The surface covered by this nanobody combined a helical face, a short exposed strand and the loops beside them. It belonged to the C-terminal helicase domain of TGBp1, the movement and silencing protein of White clover mosaic virus.

Target sequence: EITYRFGPNTCNLLNQAFQSNITSLVTQDNISFGSPYLVDPVGTILAFQPDTYLILCLHQAPFFKVSEVIGYQWPTVTLYLACKISEIPEEERHLLFIGLTRHTESLLILGPDAFDSSP

Starting nanobody: EVQLVESGGGLVQPGGSLRLSCAASRFISGIEYLYWVRQAPGKGLEWVSEIPLKSDTRKYPDSVKGRFTISRDNAKNTLYLQMNSLRPEDTAVYYCAALEEGEGTPPFEFKAYRGQGTLVTVSS

Backbone model:
């Protein structure tokens, strides 16, 4: 499957997380991981898990629900996650896919994956 | 903007009850969800209860399910948390929080608000 919507780093993340085989014809994007307690969000902020709303309330930060942004894109997106990508429950995986694909240039994932020793 | 002020905290013995109140400056159609969250000493924030403004569906984590009840009085712009069968692990600062959905054209931006908190201590 081929995409023009996002770059190879996003494709690699999606292929690993969803057992897919997507190839990008876009040459670049940036994906980074950070601690939701140490790293400030950048760009448009997205969330879909109630536990992440607590962190957003702590920061009093405006955000969008992932379920409400189908069809929208932004250059820079921050996605809050309450659990590792591999641990997202089945019933939330469609929201995970949407949240991982709203950026056109860079995606910052703030959640537990930041504590892994390798990307 | 929504301003939230909590009250009703205090010292209570294990097995006791407390009722927390949260006065909101408004309960207008823009508020989507109301929450109680808590922060125990040295711990992160934990959500304790959720109630939408537009429905009576209430949600609780297993740690408080059956003991805590969230409710609201829209005429008084007040959110409540009835806490029964209190345990020492319920000791925390309890915050009222709200998510307000923006108006205008989609997508709607949510704004998150919280109050200053009220301390609940459960100790013999």
């Amino acid at each position: 499957e081929i995409t023009y919507r996002f770059g190879p780093n996003t494709c690699n993340l999606l292929n690993q997380a969803f057992q897919s085989n997507i190839t990008s014809l876009v040459t670049q994007d940036n994906i980074s991981f950070g601690s939701p307690y140490l790293v400030d969000p950048v760009g448009t902020i997205l969330a879909f898990q109630p536990d992440t709303y607590l962190i957003l309330c702590l920061h009093q930060a405006p955000f969008f629900k992932v379920s409400e942004v189908i069809g929208y894109q932004w250059p820079t997106v921050t996605l809050y996650l309450a659990c590792k990508i591999s641990e997202i429950p089945e019933e939330e995986r469609h929201l995970l896919f949407i949240g991982l694909t709203r950026h056109t240039e860079s995606l910052l994932i703030l959640g537990p994956d930041a504590f892994d020793s390798s990307p | 903007e929504v301003q939230l002020v909590e009250s009703g905290g205090g010292l209570v013995q294990p097995g006791g009850s407390l009722r927390l109140s949260c006065a909101a400056s408004r309960f207008i159609s823009g508020i989507e969800y109301l929450y109680w969250v808590r922060q125990a000493p040295g711990k992160g924030l934990e959500w304790v209860s959720e109630i939408p403004l537009k429905s009576d569906t209430r949600k609780y984590p297993d740690s408080v399910k059956g003991r805590f009840t969230i409710s609201r009085d829209n005429a008084k712009n007040t959110l409540y948390l009835q806490m029964n069968s209190l345990r020492p692990e319920d000791t925390a600062v309890y915050y009222c929080a709200a998510l307000e959905e923006g108006e205008g054209t989609p997508p709607f931006e949510f704004k998150a608000y919280r109050g200053q908190g009220t301390l609940v201590t459960v100790s013999s």

At the outset, the binder's framework covered target Leu54 and Leu58 on the helix. Its CDR3 loop followed the target's strand, Phe63 to Lys65, and reached target Tyr72 and Trp74. Numbering here is sequential along each chain, not an antibody scheme.

Each step edited the best binder so far, the incumbent. All structures and effects came from computation, and none was measured in an experiment.

## Step 1

Phe108Pro, in CDR3, was predicted to strengthen binding and was carried forward. The phenylalanine had only grazed target Phe63, Phe64 and Glu68, whereas proline rested against Glu68. Binder Phe110 lost its contact with that glutamate, and binder Glu101 no longer sat close to its like charge. A stiffer loop and less repulsion may both have helped.

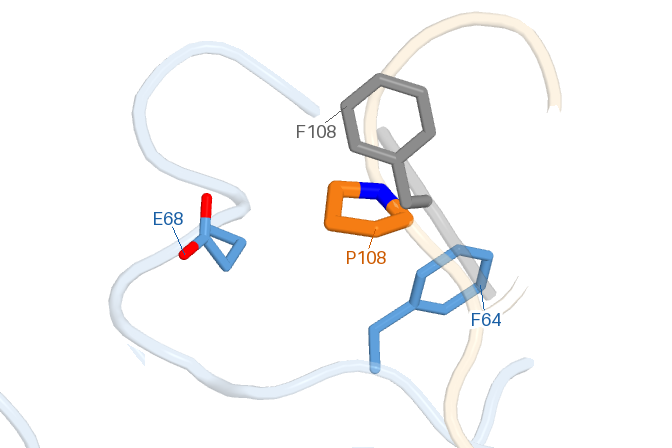
Phe108Pro beside target Phe64 and Glu68, with the old side chain gray, the new one orange and target residues blue. These views use one predicted model apiece and draw its polar contacts as dashes; the text goes by what most predictions agree on, which may be fewer bonds.

## Step 2

Pro107Leu, Phe110Thr and Lys111Ile brought a large predicted loss. Binder Phe110 had lain against target Phe63 and Lys65, with a backbone hydrogen bond to Phe63. Threonine may have been too small and polar there, but the variant could not be placed reliably.

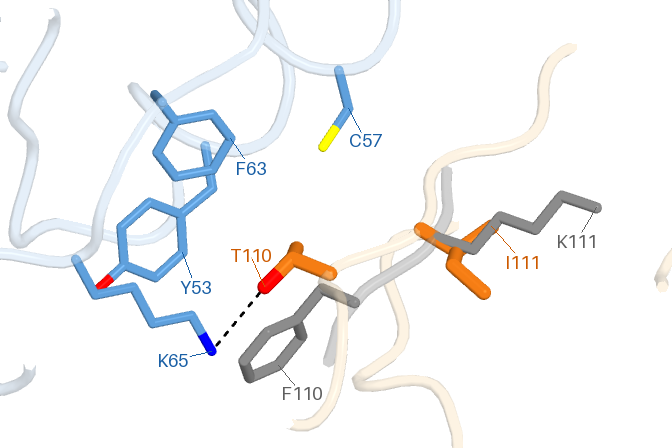
Phe110Thr and Lys111Ile in overlaid poses, near target Tyr53, Cys57, Phe63 and Lys65.

## Step 3

Leu99Phe, Phe110Asp and Tyr113Val were expected to reduce affinity sharply. Binder Leu99 and Phe110 had both touched target Phe63, so extra bulk at one and charge at the other could have spoiled a shared hydrophobic patch. No dependable pose emerged to check this.

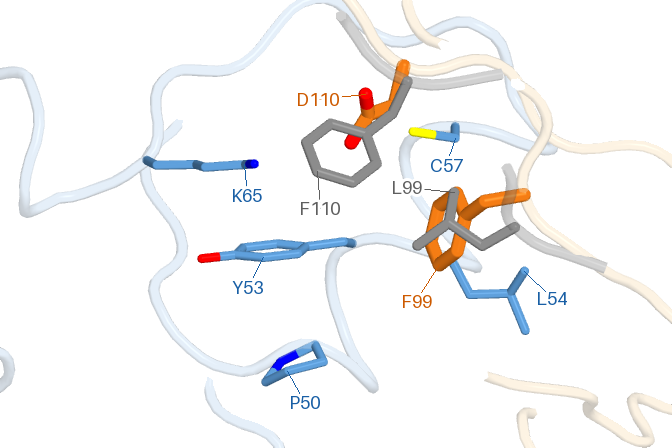
Leu99Phe and Phe110Asp in overlaid poses, near target Tyr53, Leu54, Cys57 and Lys65.

## Step 4

Lys111Trp alone was predicted to weaken binding greatly. The lysine had made no lasting target contact, and the new pose was uncertain, so the contacts did not explain the result.

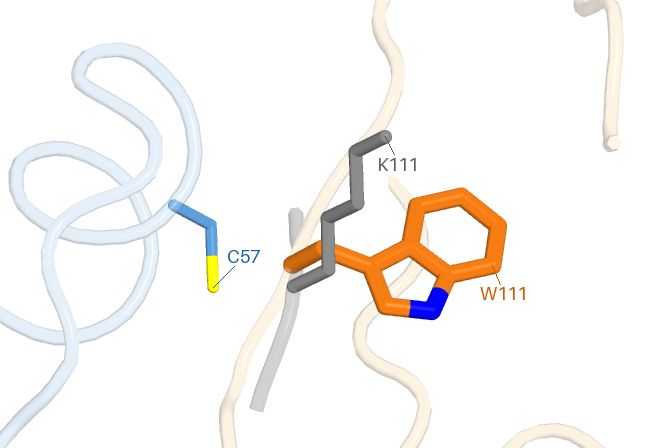
Lys111Trp in overlaid poses, near target Cys57.

## Step 5

Gly102Val, Pro107Leu and Ala112Pro left predicted binding about the same and were not kept. Binder Leu107 added target Trp74 to its neighbours, and Pro112 spread from target Cys57 onto Leu56, Ala61 and Phe63, while Val102 found no steady partner. Losing the hydrogen bond from binder Pro106's backbone to target Tyr72 perhaps offset the extra packing.

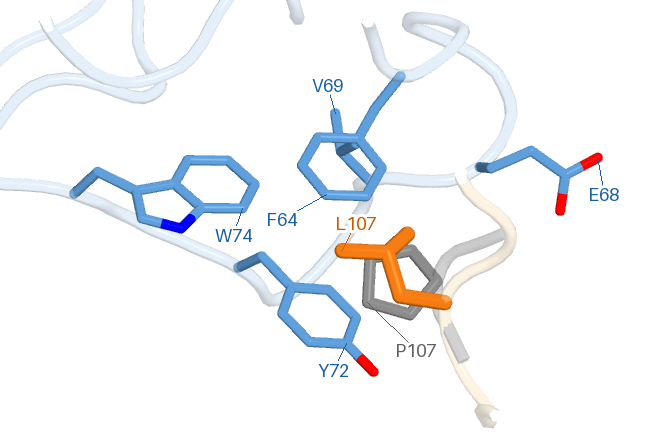
Pro107Leu among target Phe64, Glu68, Val69, Tyr72 and Trp74.

## Step 6

With Leu99Asp, Pro106Trp and Tyr113Met came a steep predicted loss, and no trustworthy pose. Binder Leu99 had nestled against target Tyr53 and Phe63, where burying a carboxylate would probably be costly, though the other edits may have contributed.

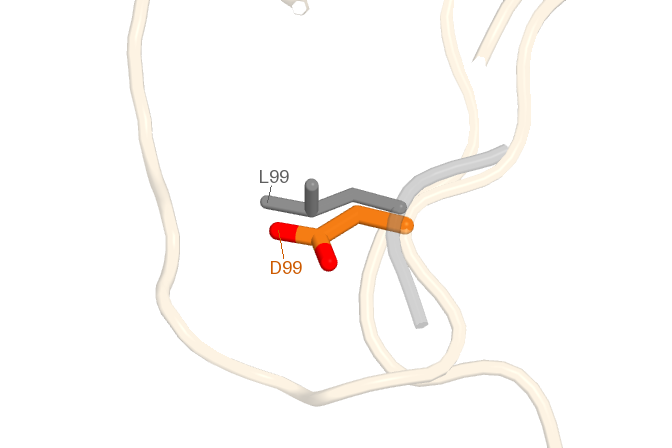
Leu99Asp in overlaid poses, with no target residue near enough to draw.

## Step 7

Pro107Ser, Pro108Lys and Phe110Asp were predicted to weaken binding. The binder adopted a different pose, with Ser107 hydrogen-bonded to target Lys65 and Glu68, Asp110 salt-bridged to Lys65, and Lys108 lacking a steady contact. These polar links apparently could not replace the hydrophobic packing and the backbone pairing with target Phe63.

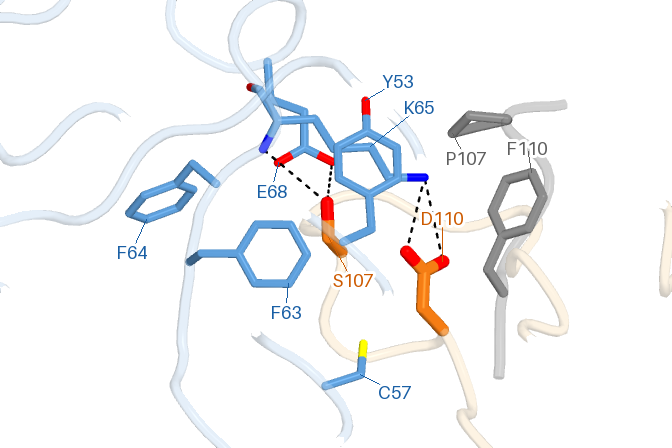
Pro107Ser and Phe110Asp in overlaid poses, near target Phe63, Phe64, Lys65 and Glu68.

## Step 8

Ala97Tyr, Leu99Tyr and Pro107Phe were expected to reduce affinity. Binder Pro107 had fitted among target Phe64, Glu68, Val69 and Tyr72. Three new aromatic rings may have crowded the interface, although their placement remained unresolved.

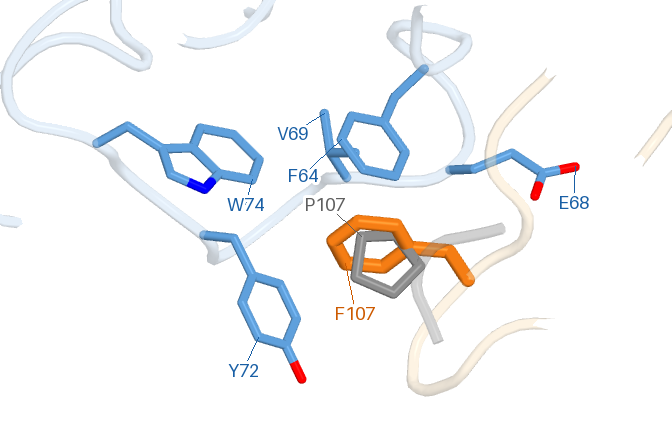
Pro107Phe beside target Phe64, Val69, Tyr72 and Trp74.

## Step 9

Pro107Met, Phe110Trp and Lys111Ile produced a large predicted loss. The model settled on no convincing pose. Tryptophan may have been too bulky against target Phe63 and Lys65, but this variant also shared the removal of binder Lys111 with steps 2 and 4.

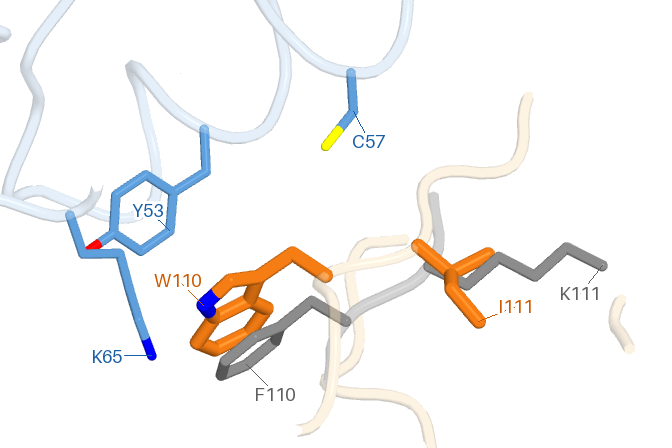
Phe110Trp and Lys111Ile in overlaid poses, near target Tyr53, Cys57 and Lys65.

## Step 10

Together, Pro107Glu, Pro108Tyr and Glu109Tyr were predicted to weaken binding severely. Both binder prolines had touched target Glu68. Removing them may have loosened the loop while setting one acid beside another, but the new geometry was too uncertain to tell.

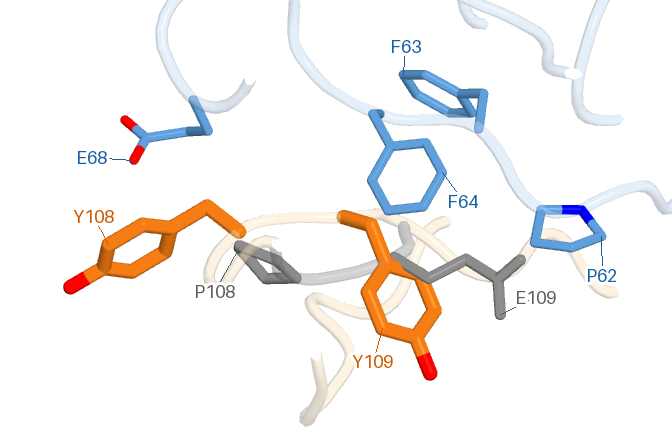
Glu109Tyr and Pro108Tyr near target Pro62, Phe63, Phe64 and Glu68.

## Step 11

Pro107Leu, Glu109Leu and Phe110Ile were expected to enhance affinity, and joined Pro108 in the incumbent. Binder Leu107 again reached target Trp74, and the hydrogen bond to target Tyr72 again disappeared. Leu109 touched target Phe63 as well as Pro62 and Phe64, while Ile110 preserved the packing and backbone bond of its predecessor.

Replacing a charge with leucine on that nonpolar stretch was a plausible source of the gain, though no variant isolated it.

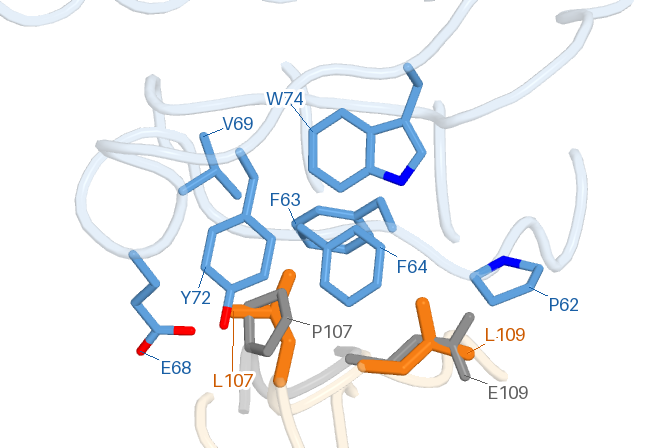
Pro107Leu and Glu109Leu against target Pro62, Phe63, Phe64, Tyr72 and Trp74.

## Step 12

Tyr33Thr, Gly104Tyr and Ala112Pro made little difference to expected affinity, so the incumbent stayed. Binder Pro112 added target Leu56 and Ala61, but Thr33 in CDR1 gave up target Tyr53, and Tyr104 found no stable contact. The changes may have cancelled out.

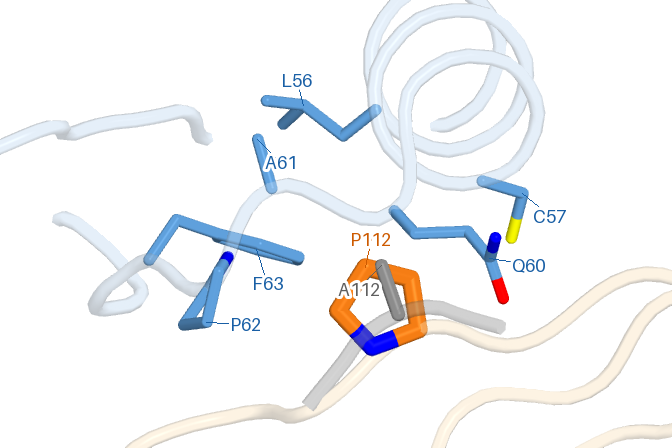
Ala112Pro beside target Leu56, Cys57, Gln60 and Ala61.

## Step 13

Tyr35Leu, Lys54Tyr and Ile110Phe led to a large predicted loss, without a reliable pose. Phenylalanine had served at binder position 110 earlier, so suspicion fell more on removing binder Tyr35, which had covered target Leu54 and Cys57. The edits were not tested separately, however.

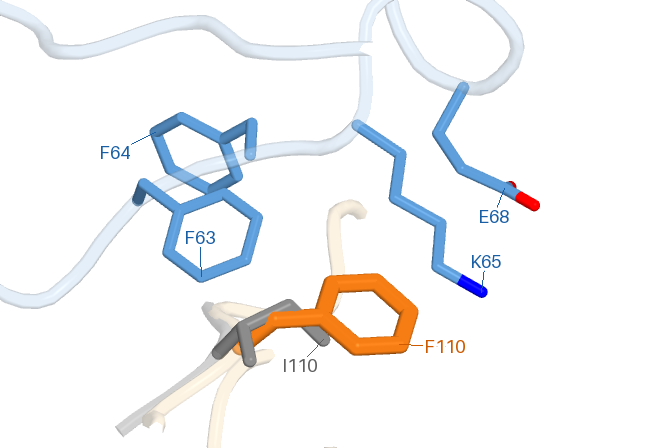
Ile110Phe near target Phe63, Phe64, Lys65 and Glu68.

## Step 14

After Tyr33Leu, Pro52Lys and Ala112Gly, predicted binding was essentially unchanged, and none was retained. Binder Leu33 still met target Tyr53, Lys52 merely brushed target Pro50, and Gly112 kept only faint contact with target Cys57 and Gln60. The alanine's methyl group thus seemed dispensable, although a new salt bridge from binder Lys59 to target Asp51 may have compensated.

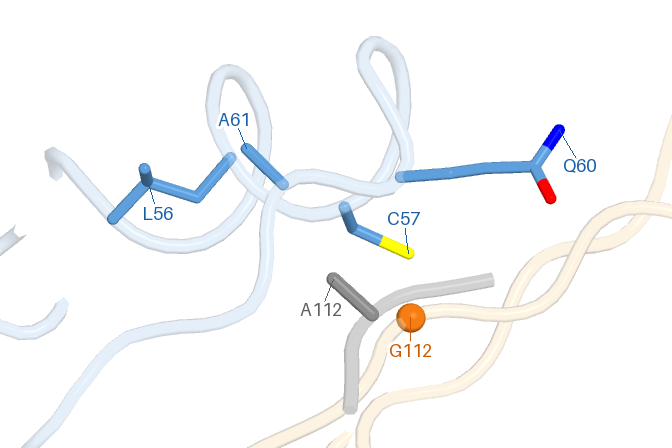
Ala112Gly beside target Leu56, Cys57, Gln60 and Ala61.

## Step 15

Ala98Tyr, Leu107Ile and Ala112Met were expected to reduce affinity greatly. Both binder alanines had sat near target Cys57, where larger groups might compete for room, and isoleucine's earlier branching might fit less well by target Trp74. With the pose in doubt, both ideas remained guesses.

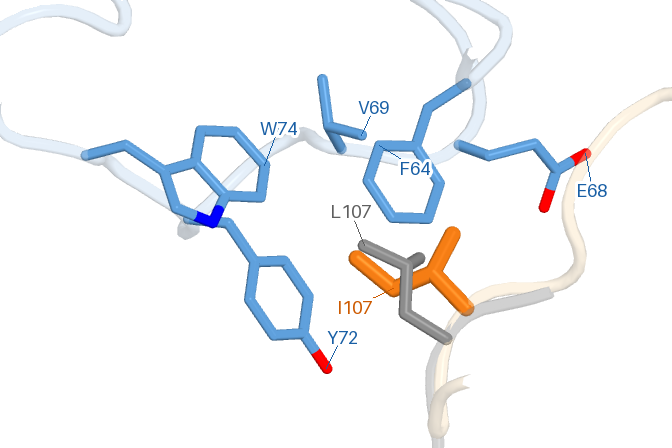
Leu107Ile among target Phe64, Val69, Tyr72 and Trp74.

## Step 16

Tyr33Pro, Arg58Thr and Ala112Phe gave a predicted loss. Binder position 33 let go of target Tyr53, while Phe112 gained target Tyr53 and Leu56 but lost Gln60. Binder position 58 had no steady contact either way. Target Lys65 switched its salt bridge from binder Glu32 to Glu101, suggesting that proline might have distorted CDR1.

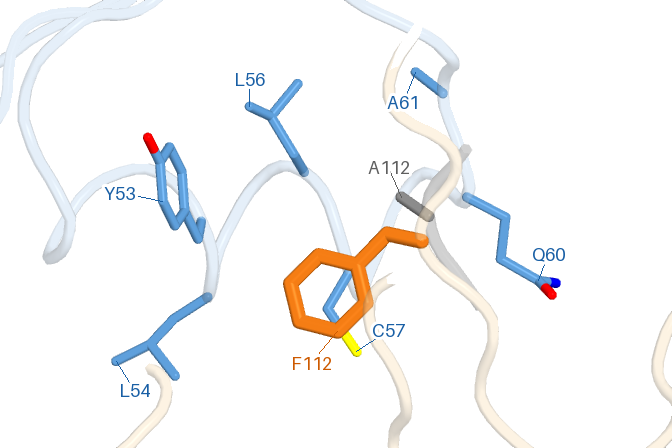
Ala112Phe near target Tyr53, Leu56, Cys57 and Gln60.

## Step 17

Glu101Arg, Pro106Gly and Ala112Gly were predicted to strengthen binding greatly, and all were kept. Where binder Glu101 had lacked a steady partner, arginine formed a salt bridge with target Glu68, despite the nearby positive charge of target Lys65. Binder position 106 still had no lasting contact, and Gly112 only skimmed target Cys57 and Gln60, while binder Lys111 now leaned on target Pro62.

The charge reversal offered the simplest explanation, but the glycines may also have let the loop settle.

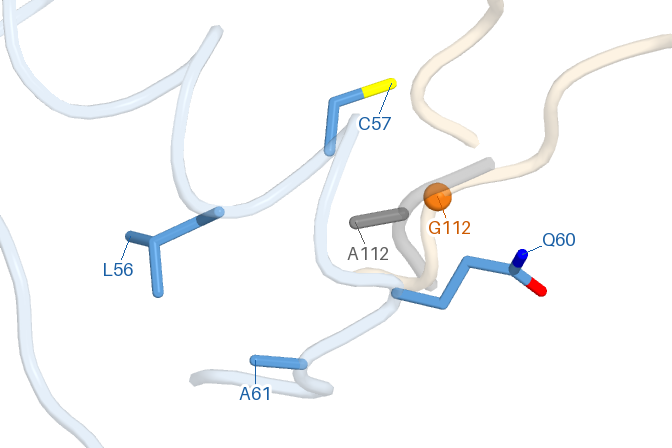
Ala112Gly with target Leu56, Cys57, Gln60 and Ala61.

## What the predictions favored

Step 17 gave the best design overall, a large predicted gain over the start. It carried Glu101Arg, Pro106Gly, Pro107Leu, Phe108Pro, Glu109Leu, Phe110Ile and Ala112Gly, all in CDR3, and its interface was modelled with confidence.

Final nanobody: EVQLVESGGGLVQPGGSLRLSCAASRFISGIEYLYWVRQAPGKGLEWVSEIPLKSDTRKYPDSVKGRFTISRDNAKNTLYLQMNSLRPEDTAVYYCAALERGEGTGLPLIKGYRGQGTLVTVSS

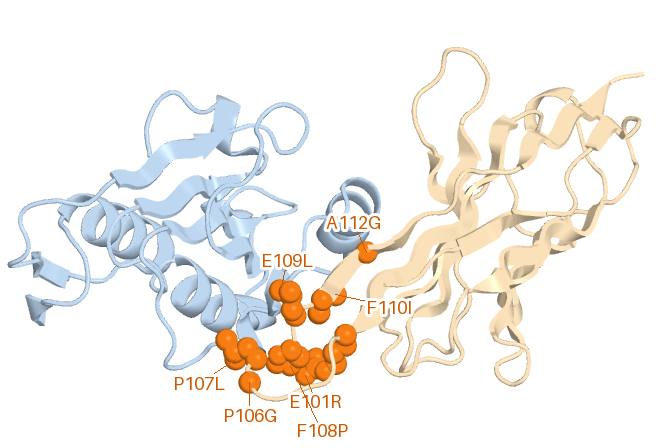
The final complex, with the target pale blue, the binder pale orange and side chains that differ from the start as orange spheres.

The predictions favored medium-sized hydrophobic side chains along the target's strand and adjoining loops. Binder Leu107 lay among target Phe64, Val69, Tyr72 and Trp74, Leu109 covered target Pro62 to Phe64, and Ile110 paired its backbone with target Phe63. Proline at binder position 108 was the only gain traced to a single edit.

On the helix, they favored nonpolar and aromatic cover of target Tyr53, Leu54 and Cys57, supplied by binder Tyr33, Tyr35, Val37, Trp47 and Leu99. Matched charges completed the site, with binder Glu32 facing target Lys65 and binder Arg101 facing target Glu68. Binder position 112 accepted glycine, alanine or proline.

The predictions disfavored designs with acids at binder positions 99, 107 or 110, bulky groups at 97, 98 or 112, or replacements for Tyr35 or Lys111. Apart from Lys111Trp, these warnings came from combined edits, so they remained tentative for any one position.